Designing a minibinder for thioredoxin from Eimeriidae

Target sequence: MPSQLVKSAQEYDAATQEGTVVVTFFATWNGPSRQIKPFVEEQSNKKEYANFKFVQVDADECPELTEREDVSSMPTLKIYKNGKCIQNLAGANVNTVSECLKKLIQAN

Starting binder sequence: SDDEGIDEENLTEADKKRIVAKLKKALARLRASKKASKPYGKYLIDAGETLIADPEEGGDLEDKTFATASRKFREQVKRLV

Structure prediction before any mutation:
């Protein structure tokens, strides 16, 4: 399922209030972000993650949201379960994202 | 606009030097402010340092990406401080 690019705090809150939501904060100029973004999009289309909602936030388009969510490095991965942030992974990379998603499936 | 008259997809070396000079001014203002220690301020400091260094270190960013990110950086610093 394609990821949703949110562009405001209102869209973010609506997107994260229900279910299991995987959020990636990214920056277009940032090398690690440029690497992680297509990887996360690939994961979002896998059968094992079909019940997860994938959301992306461009930090430079949403500075107030980025500040509100205490994000100071890119990329940052956040996991929400029914509106509650249960995981915050600053400085995410392919390996840490992959392990995080696998554990999330196993814990359910 | 400070960036009028440039071709963002085909930056000259002079264009890049002018953009870096503007980045350095904005970064100095950010570092001197109370916002430098806040989450988005810390992100912006890293962004500014990376963008300033990119042309000097062989430039991995395409010209359009560099120009766009640099303009956004300066806009966000201006809004923040």
């Amino acid at each position: 399922m394609p990821s949703q690019l949110v562009k405001s705090a209102q869209e973010y809150d609506a997107a994260t209030q229900e279910g299991t939501v995987v959020v990636t904060f990214f920056a277009t100029w940032n090398g690690p972000s440029r690497q992680i973004k297509p990887f996360v999009e690939e994961q979002s289309n896998k059968k094992e993650y079909a019940n997860f909602k994938f959301v992306q936030v461009d930090a430079d388009e949403c500075p107030e949201l980025t500040e509100r969510e205490d994000v100071s490095s890119m990329p940052t991965l956040k996991i929400y379960k029914n509106g509650k942030c249960i995981q915050n992974l600053a400085g995410a990379n392919v390996n840490t994202v992959s392990e995080c998603l696998k554990k999330l499936i196993q814990a359910n | 606009s400070d960036d009028e008259g440039i071709d963002e997809e085909n930056l000259t070396e002079a264009d890049k030097k002018r953009i870096v000079a503007k980045l350095k001014k904005a970064l100095a203002r950010l570092r001197a402010s109370k916002k430098a220690s806040k989450p988005y301020g810390k992100y912006l400091i890293d962004a500014g340092e990376t963008l300033i260094a990119d042309p000097e270190e062989g430039g991995d960013l395409e010209d359009k990406t560099f120009a766009t990110a640099s303009r956004k950086f300066r806009e966000q610093v201006k809004r923040l401080v």

All structures and outcomes here are a structural model's predictions, unverified by experiment.

Trial 1. Problem: Would a binder with tyrosine 43 to methionine and lysine 72 to glutamate outcompete the baseline, the best design so far? Solution: No, it is predicted to lose badly. Tyr43, in the binder's second helix, hydrogen-bonds to target Trp29 and Asp60, which methionine cannot mimic. Lys72, in the third helix, forms a salt bridge with target Glu61, which glutamate would likely repel. The variant has no reliable placement on the target, and either change could be responsible.

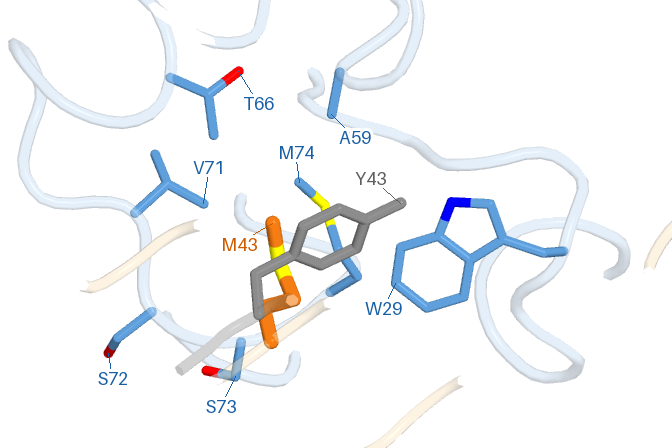
Tyrosine 43 to methionine, with the old side chain gray, the new one orange, and target residues including Trp29 and Met74 blue. Each close-up shows one of several predicted models, with close polar atoms joined by dashes; a bond that most other predictions lack is treated as absent in the text.

Trial 2. Problem: Which way do tyrosine 40 to leucine and tyrosine 43 to isoleucine shift affinity? Solution: Downward; predicted affinity drops sharply. Both second-helix tyrosines hydrogen-bond to target Asp60, and Tyr40 also lies against target Pro63, Thr66 and Glu67. The replacements lack both ring and hydroxyl, which may be why no dependable complex emerges.

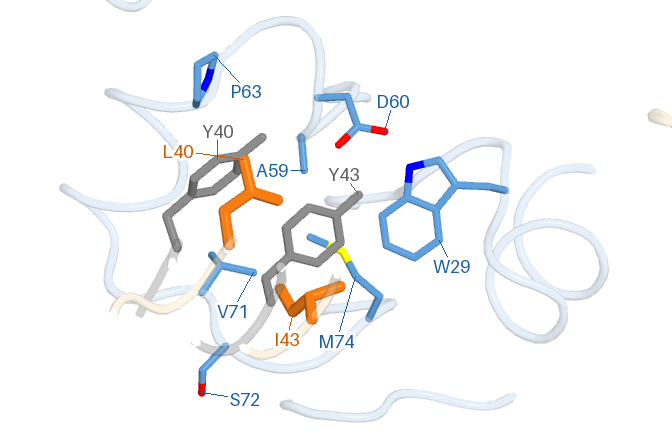
Tyrosine 40 to leucine and tyrosine 43 to isoleucine, with target Trp29, Asp60 and Pro63.

Trial 3. Problem: Would threonine 68 to lysine and glutamine 76 to arginine strengthen the binder's grip? Solution: Yes, modelled binding strengthens greatly. In the third helix, Lys68 forms a salt bridge with target Glu61, where threonine made no lasting contact. Arg76 keeps glutamine's hydrogen bond to the backbone of target Asp60 and its contact with Pro63. Binder Tyr43 also reaches target Ala59, and binder Asp46 meets Trp29. Added positive charge plausibly suits this acidic patch, and both changes enter the baseline.

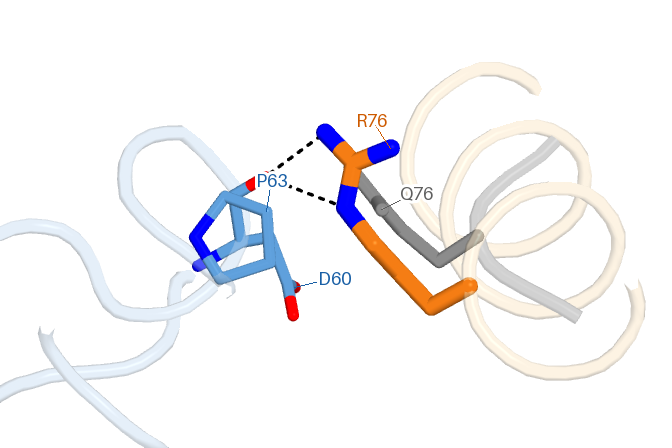
Glutamine 76 to arginine, with target Asp60 and Pro63.

Trial 4. Problem: Is a variant with glutamate 9 to aspartate and arginine 76 to glutamine going to bind worse? Solution: Yes, much worse in the prediction. Binder loop position 9 stays out of the interface. Gln76 keeps the hydrogen bond to the target's Asp60 backbone but leaves Pro63. The binder shifts, and its Tyr43 and Asp46 lose their newly gained contacts. Neither change can be singled out.

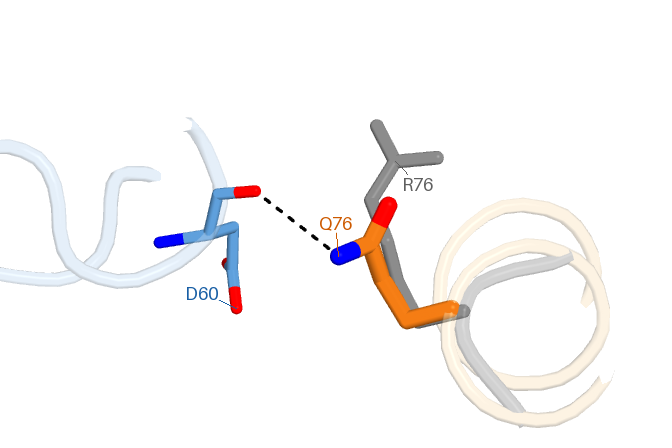
Arginine 76 to glutamine beside target Asp60, with the old binder laid onto the new pose.

Trial 5. Problem: Might valine 20 to alanine, glutamate 62 to aspartate and arginine 76 to glutamine make a weaker binder? Solution: Yes, a weaker one is expected. Binder positions 20, in the first helix, and 62, in a loop, have no persistent target contact. Gln76 again loses target Pro63, and the bridge from binder Lys68 to target Glu61 disappears. Binder Tyr40 gains hydrogen bonds, apparently without making up the loss.

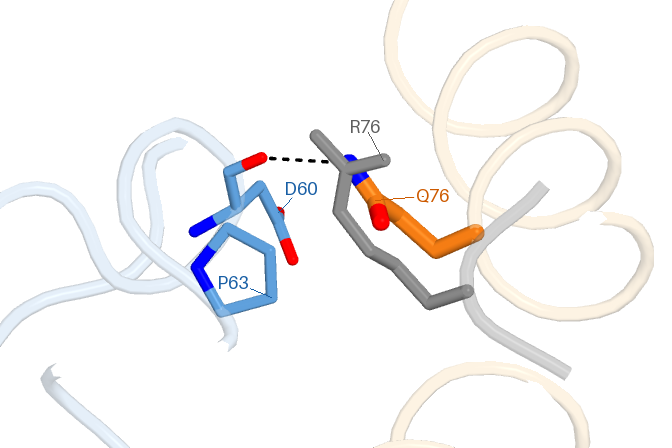
Arginine 76 to glutamine, with target Asp60 and Pro63.

Trial 6. Problem: Any binding benefit from arginine 18 to glutamate and alanine 69 to serine? Solution: None; the pair is a large predicted liability. Binder position 18, in the first helix, lies outside the interface. Ala69, in the third, rests against target Trp29, whereas serine only grazes it, and the binder shifts. A polar hydroxyl may suit that ring less than a plain methyl does, though the distant charge reversal could also matter.

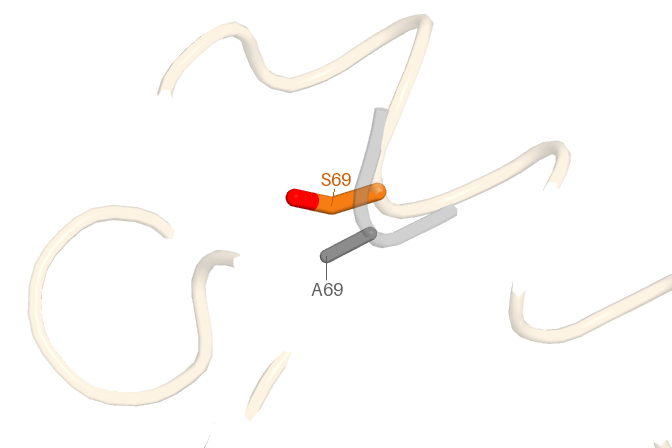
Alanine 69 to serine, with the old binder laid onto the new pose and no target residue close enough to draw.

Trial 7. Problem: Would a binder with proline 39 to tyrosine, aspartate 60 to tyrosine and lysine 68 to asparagine outcompete the baseline? Solution: No, it would plausibly lose by a wide margin. In the baseline, second-helix Pro39 touches target Asp70, the binder's loop residue Asp60 brushes target Arg34, and Lys68 pairs with target Glu61. The variant's position is uncertain, perhaps because it adds two bulky rings while giving up a salt bridge.

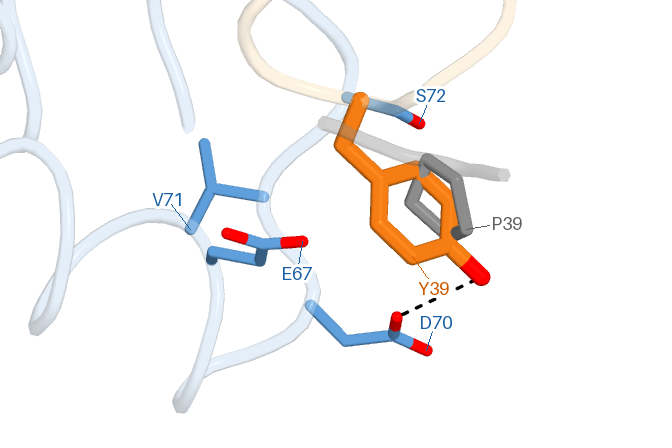
Proline 39 to tyrosine, with target Glu67, Asp70, Val71 and Ser72.

Trial 8. Problem: Which way do aspartate 3 to phenylalanine, glutamate 62 to aspartate and arginine 76 to glutamine shift affinity? Solution: Upward; affinity likely rises. Binder loop positions 3 and 62 make no regular target contact, and Gln76 this time keeps both the backbone hydrogen bond to target Asp60 and the contact with Pro63. The contacts do not explain the gain. Two of these changes also appeared in trial 5, so their effect seems to depend on context. All three enter the baseline.

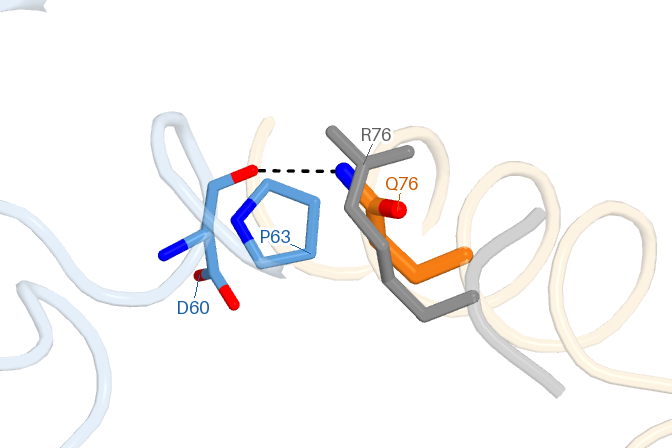
Arginine 76 to glutamine, with target Asp60 and Pro63.

Trial 9. Problem: Would tyrosine 40 to phenylalanine, leucine 51 to asparagine and leucine 61 to methionine strengthen the grip? Solution: No, the modelled grip weakens greatly, with no trustworthy placement. Binder Tyr40 now hydrogen-bonds to the backbone of target Ala59, and phenylalanine lacks its hydroxyl. Binder Leu61, in a loop, leans on target Trp29, while second-helix Leu51 skims it. Losing the hydroxyl or disturbing this nonpolar cover could each be costly.

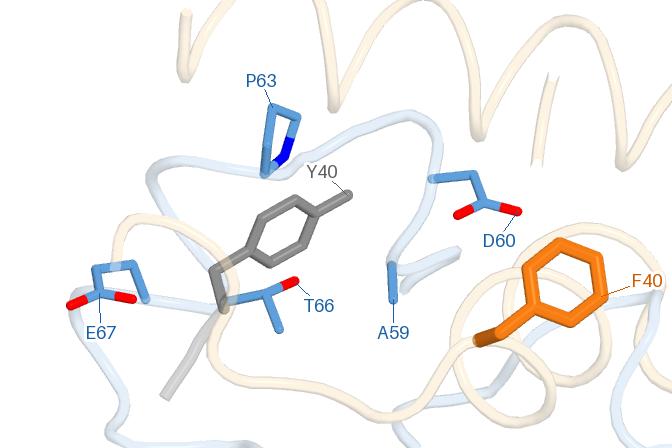
Tyrosine 40 to phenylalanine near target Ala59, Pro63 and Glu67, with the variant laid onto the earlier pose.

Trial 10. Problem: Is a variant with alanine 47 to lysine, leucine 51 to alanine and glutamine 76 to histidine going to bind worse? Solution: Yes, it is computed to bind far worse. The binder adopts a different pose. Second-helix position 47 trades target Trp29 for a salt bridge with Glu67, and position 51 loses touch. His76 moves from target Asp60 and Pro63 to Asp70, Val71 and Ser72. Lysine may be too long and polar for alanine's place beside Trp29.

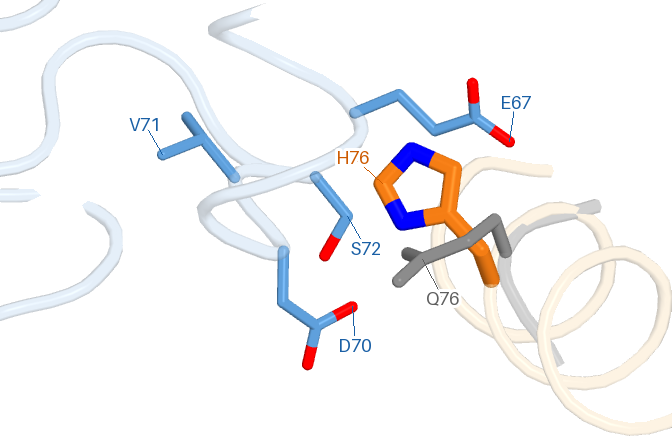
Glutamine 76 to histidine near target Asp70, Val71 and Ser72, with the old binder laid onto the new pose.

Trial 11. Problem: Might alanine 69 to leucine and lysine 72 to alanine make a weaker binder? Solution: Yes, a much weaker one is predicted. Binder Leu69 still meets target Trp29, but binder Asp46 and Thr50 no longer do, suggesting that the larger side chain displaces them. Ala72 gives up lysine's salt bridge to target Glu61 and its contact with Asp60. Both losses may contribute.

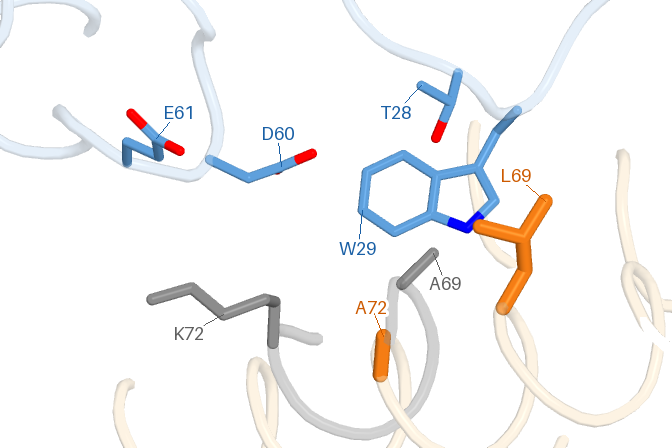
Alanine 69 to leucine and lysine 72 to alanine, with target Thr28, Trp29, Asp60 and Glu61.

Trial 12. Problem: Any binding benefit from tyrosine 43 to lysine, aspartate 46 to glutamine and glutamine 76 to arginine? Solution: None; the prediction is a severe loss, without a credible binding arrangement. Binder Tyr43 nestles among target Ala27, Trp29, Ala59, Asp60, Ser72 and Met74, and second-helix Asp46 adjoins Trp29. Since Arg76 served in an earlier baseline, suspicion falls mainly on replacing the broad ring with a flexible, charged chain, though that change is not isolated.

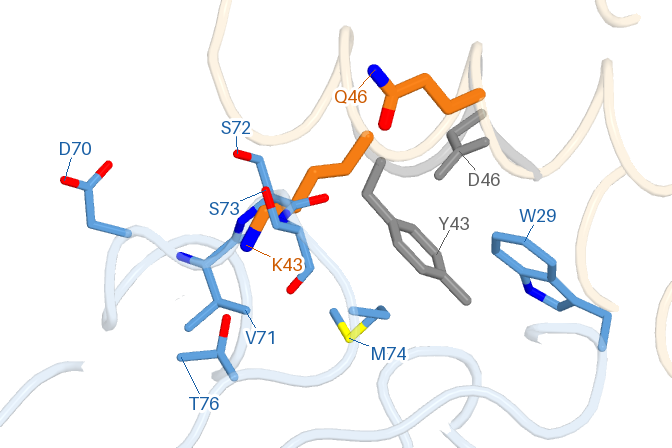
Tyrosine 43 to lysine and aspartate 46 to glutamine near target Trp29 and Met74, with the variant laid onto the earlier pose.

Trial 13. Problem: Would a binder with threonine 65 to isoleucine and lysine 72 to arginine outcompete the baseline? Solution: Plausibly not; they look evenly matched. In the third helix, Ile65 touches target Thr28 as threonine does, and Arg72 preserves the contact with target Asp60 and the salt bridge to Glu61. Similar shape and charge probably explain the tie. The baseline stays.

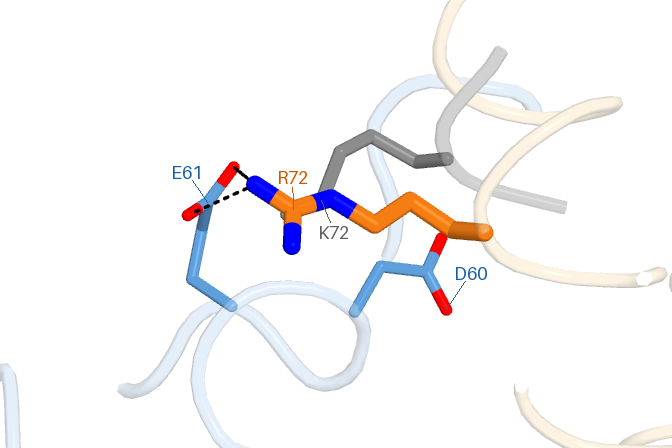
Lysine 72 to arginine, with target Asp60 and Glu61.

Trial 14. Problem: Which way do proline 39 to lysine and glutamine 76 to tyrosine shift affinity? Solution: Downward; affinity likely falls steeply, and the model cannot settle on a placement. Binder Pro39 sits against target Glu67 and Asp70, so lysine might seem a good match, but it lacks proline's compact rigidity. At position 76, a tyrosine ring may be unable to reproduce glutamine's hydrogen bond to the target backbone.

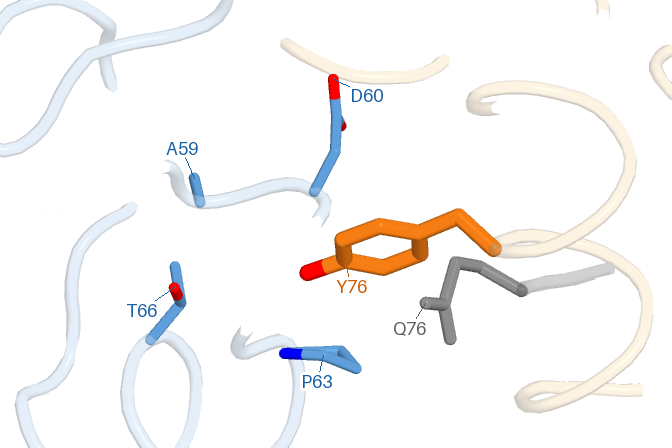
Glutamine 76 to tyrosine, with target Ala59, Asp60, Pro63 and Thr66.

Trial 15. Problem: Would lysine 42 to asparagine and tyrosine 43 to glutamate strengthen the grip? Solution: No, the expected grip is far weaker. Second-helix position 42 loses a faint contact with target Ser72. Glu43 abandons tyrosine's site and hydrogen-bonds to target Ser73 and the Met74 backbone. The binder shifts, taking its Tyr40 off target Thr66 and Glu67. A carboxylate probably fits poorly in a partly nonpolar site beside target Asp60.

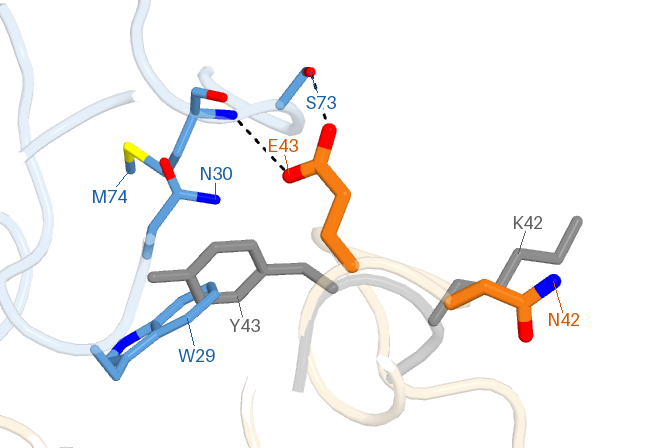
Tyrosine 43 to glutamate and lysine 42 to asparagine near target Trp29, Ser73 and Met74, with the old binder laid onto the new pose.

Trial 16. Problem: Is a variant with lysine 42 to methionine and aspartate 60 to glutamate going to bind worse? Solution: No, about equally well in the model. Binder Met42 grazes target Ser72 as lysine does. Binder Asp60 now forms a salt bridge with target Arg34, which glutamate reduces to a light touch, while binder Pro39 gains target Ser72. The bridge therefore seems dispensable. The baseline stays.

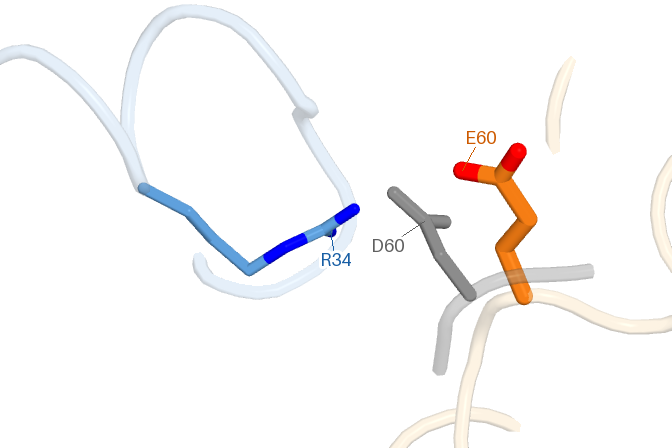
Binder aspartate 60 to glutamate, with target Arg34.

Trial 17. Problem: Might tyrosine 40 to alanine and leucine 61 to tyrosine make a weaker binder? Solution: Yes, far weaker by prediction, with no convincing fit. Alanine cannot span binder Tyr40's contacts with target Pro63, Thr66 and Glu67 or replace its hydrogen bond to the Ala59 backbone. Tyrosine at binder position 61 may also crowd target Trp29, where leucine fits.

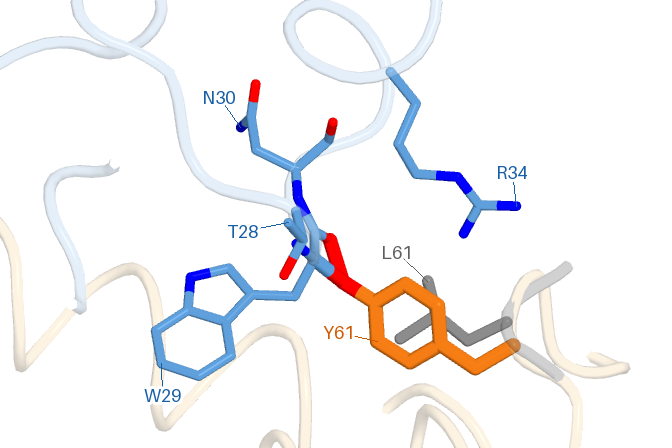
Leucine 61 to tyrosine, with target Thr28, Trp29, Asn30 and Arg34.

Trial 18. Problem: Any binding benefit from aspartate 46 to arginine and lysine 68 to glutamine? Solution: None; together they are a major predicted liability. Binder Arg46 loses aspartate's contact with target Trp29, and Gln68 loses lysine's now faint contact with target Glu61. Binder Leu61 also leaves Trp29, and Thr65 leaves target Thr28, suggesting that this side of the interface loosens.

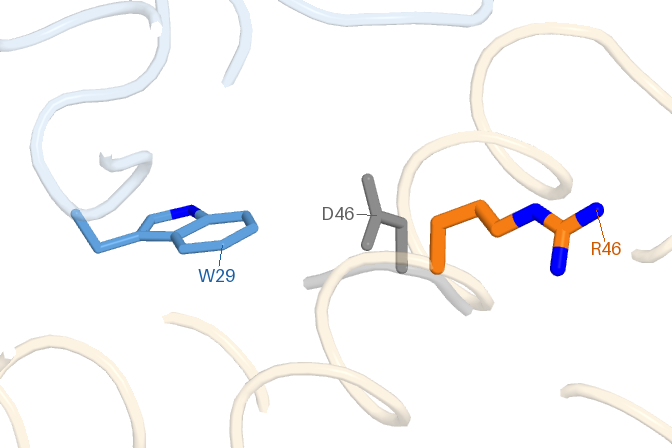
Aspartate 46 to arginine, with target Trp29.

The best design comes from trial 8 and is predicted to bind far better than the start, with a confidently modelled interface. It carries aspartate 3 to phenylalanine, glutamate 62 to aspartate and threonine 68 to lysine, with position 76 back at glutamine.

Final binder sequence: SDFEGIDEENLTEADKKRIVAKLKKALARLRASKKASKPYGKYLIDAGETLIADPEEGGDLDDKTFAKASRKFREQVKRLV

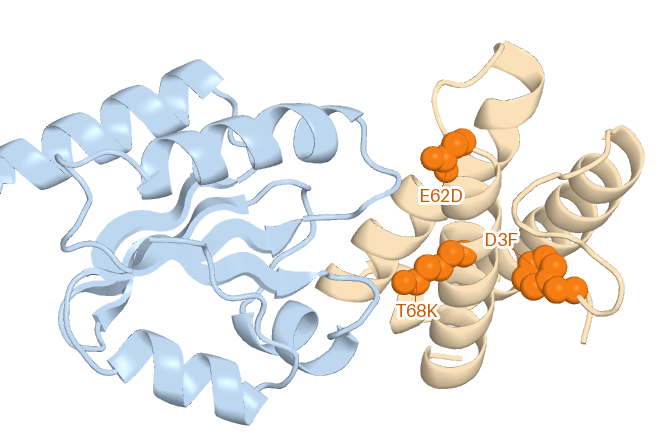
The final complex, with the target pale blue, the binder pale orange, and side chains that differ from the start as orange spheres.

Every trial combined changes, so advice on single positions is inferred. The predictions favor tyrosines at binder positions 40 and 43, supplying both broad rings and hydrogen bonds along the target surface from Trp29 to Glu67. Around target Trp29, they favor small alanines at binder positions 47 and 69, alongside Asp46, Thr50 and Leu61.

Facing target Asp60 and Glu61, they favor lysine or arginine at binder position 72, lysine at 68, and glutamine or arginine at 76 to hydrogen-bond to the backbone. Binder positions 42, 60 and 65 accept some substitution. The predictions argue against replacing either tyrosine or Pro39, crowding target Trp29 with bulky or more polar side chains, and removing the positive charges near target Glu61.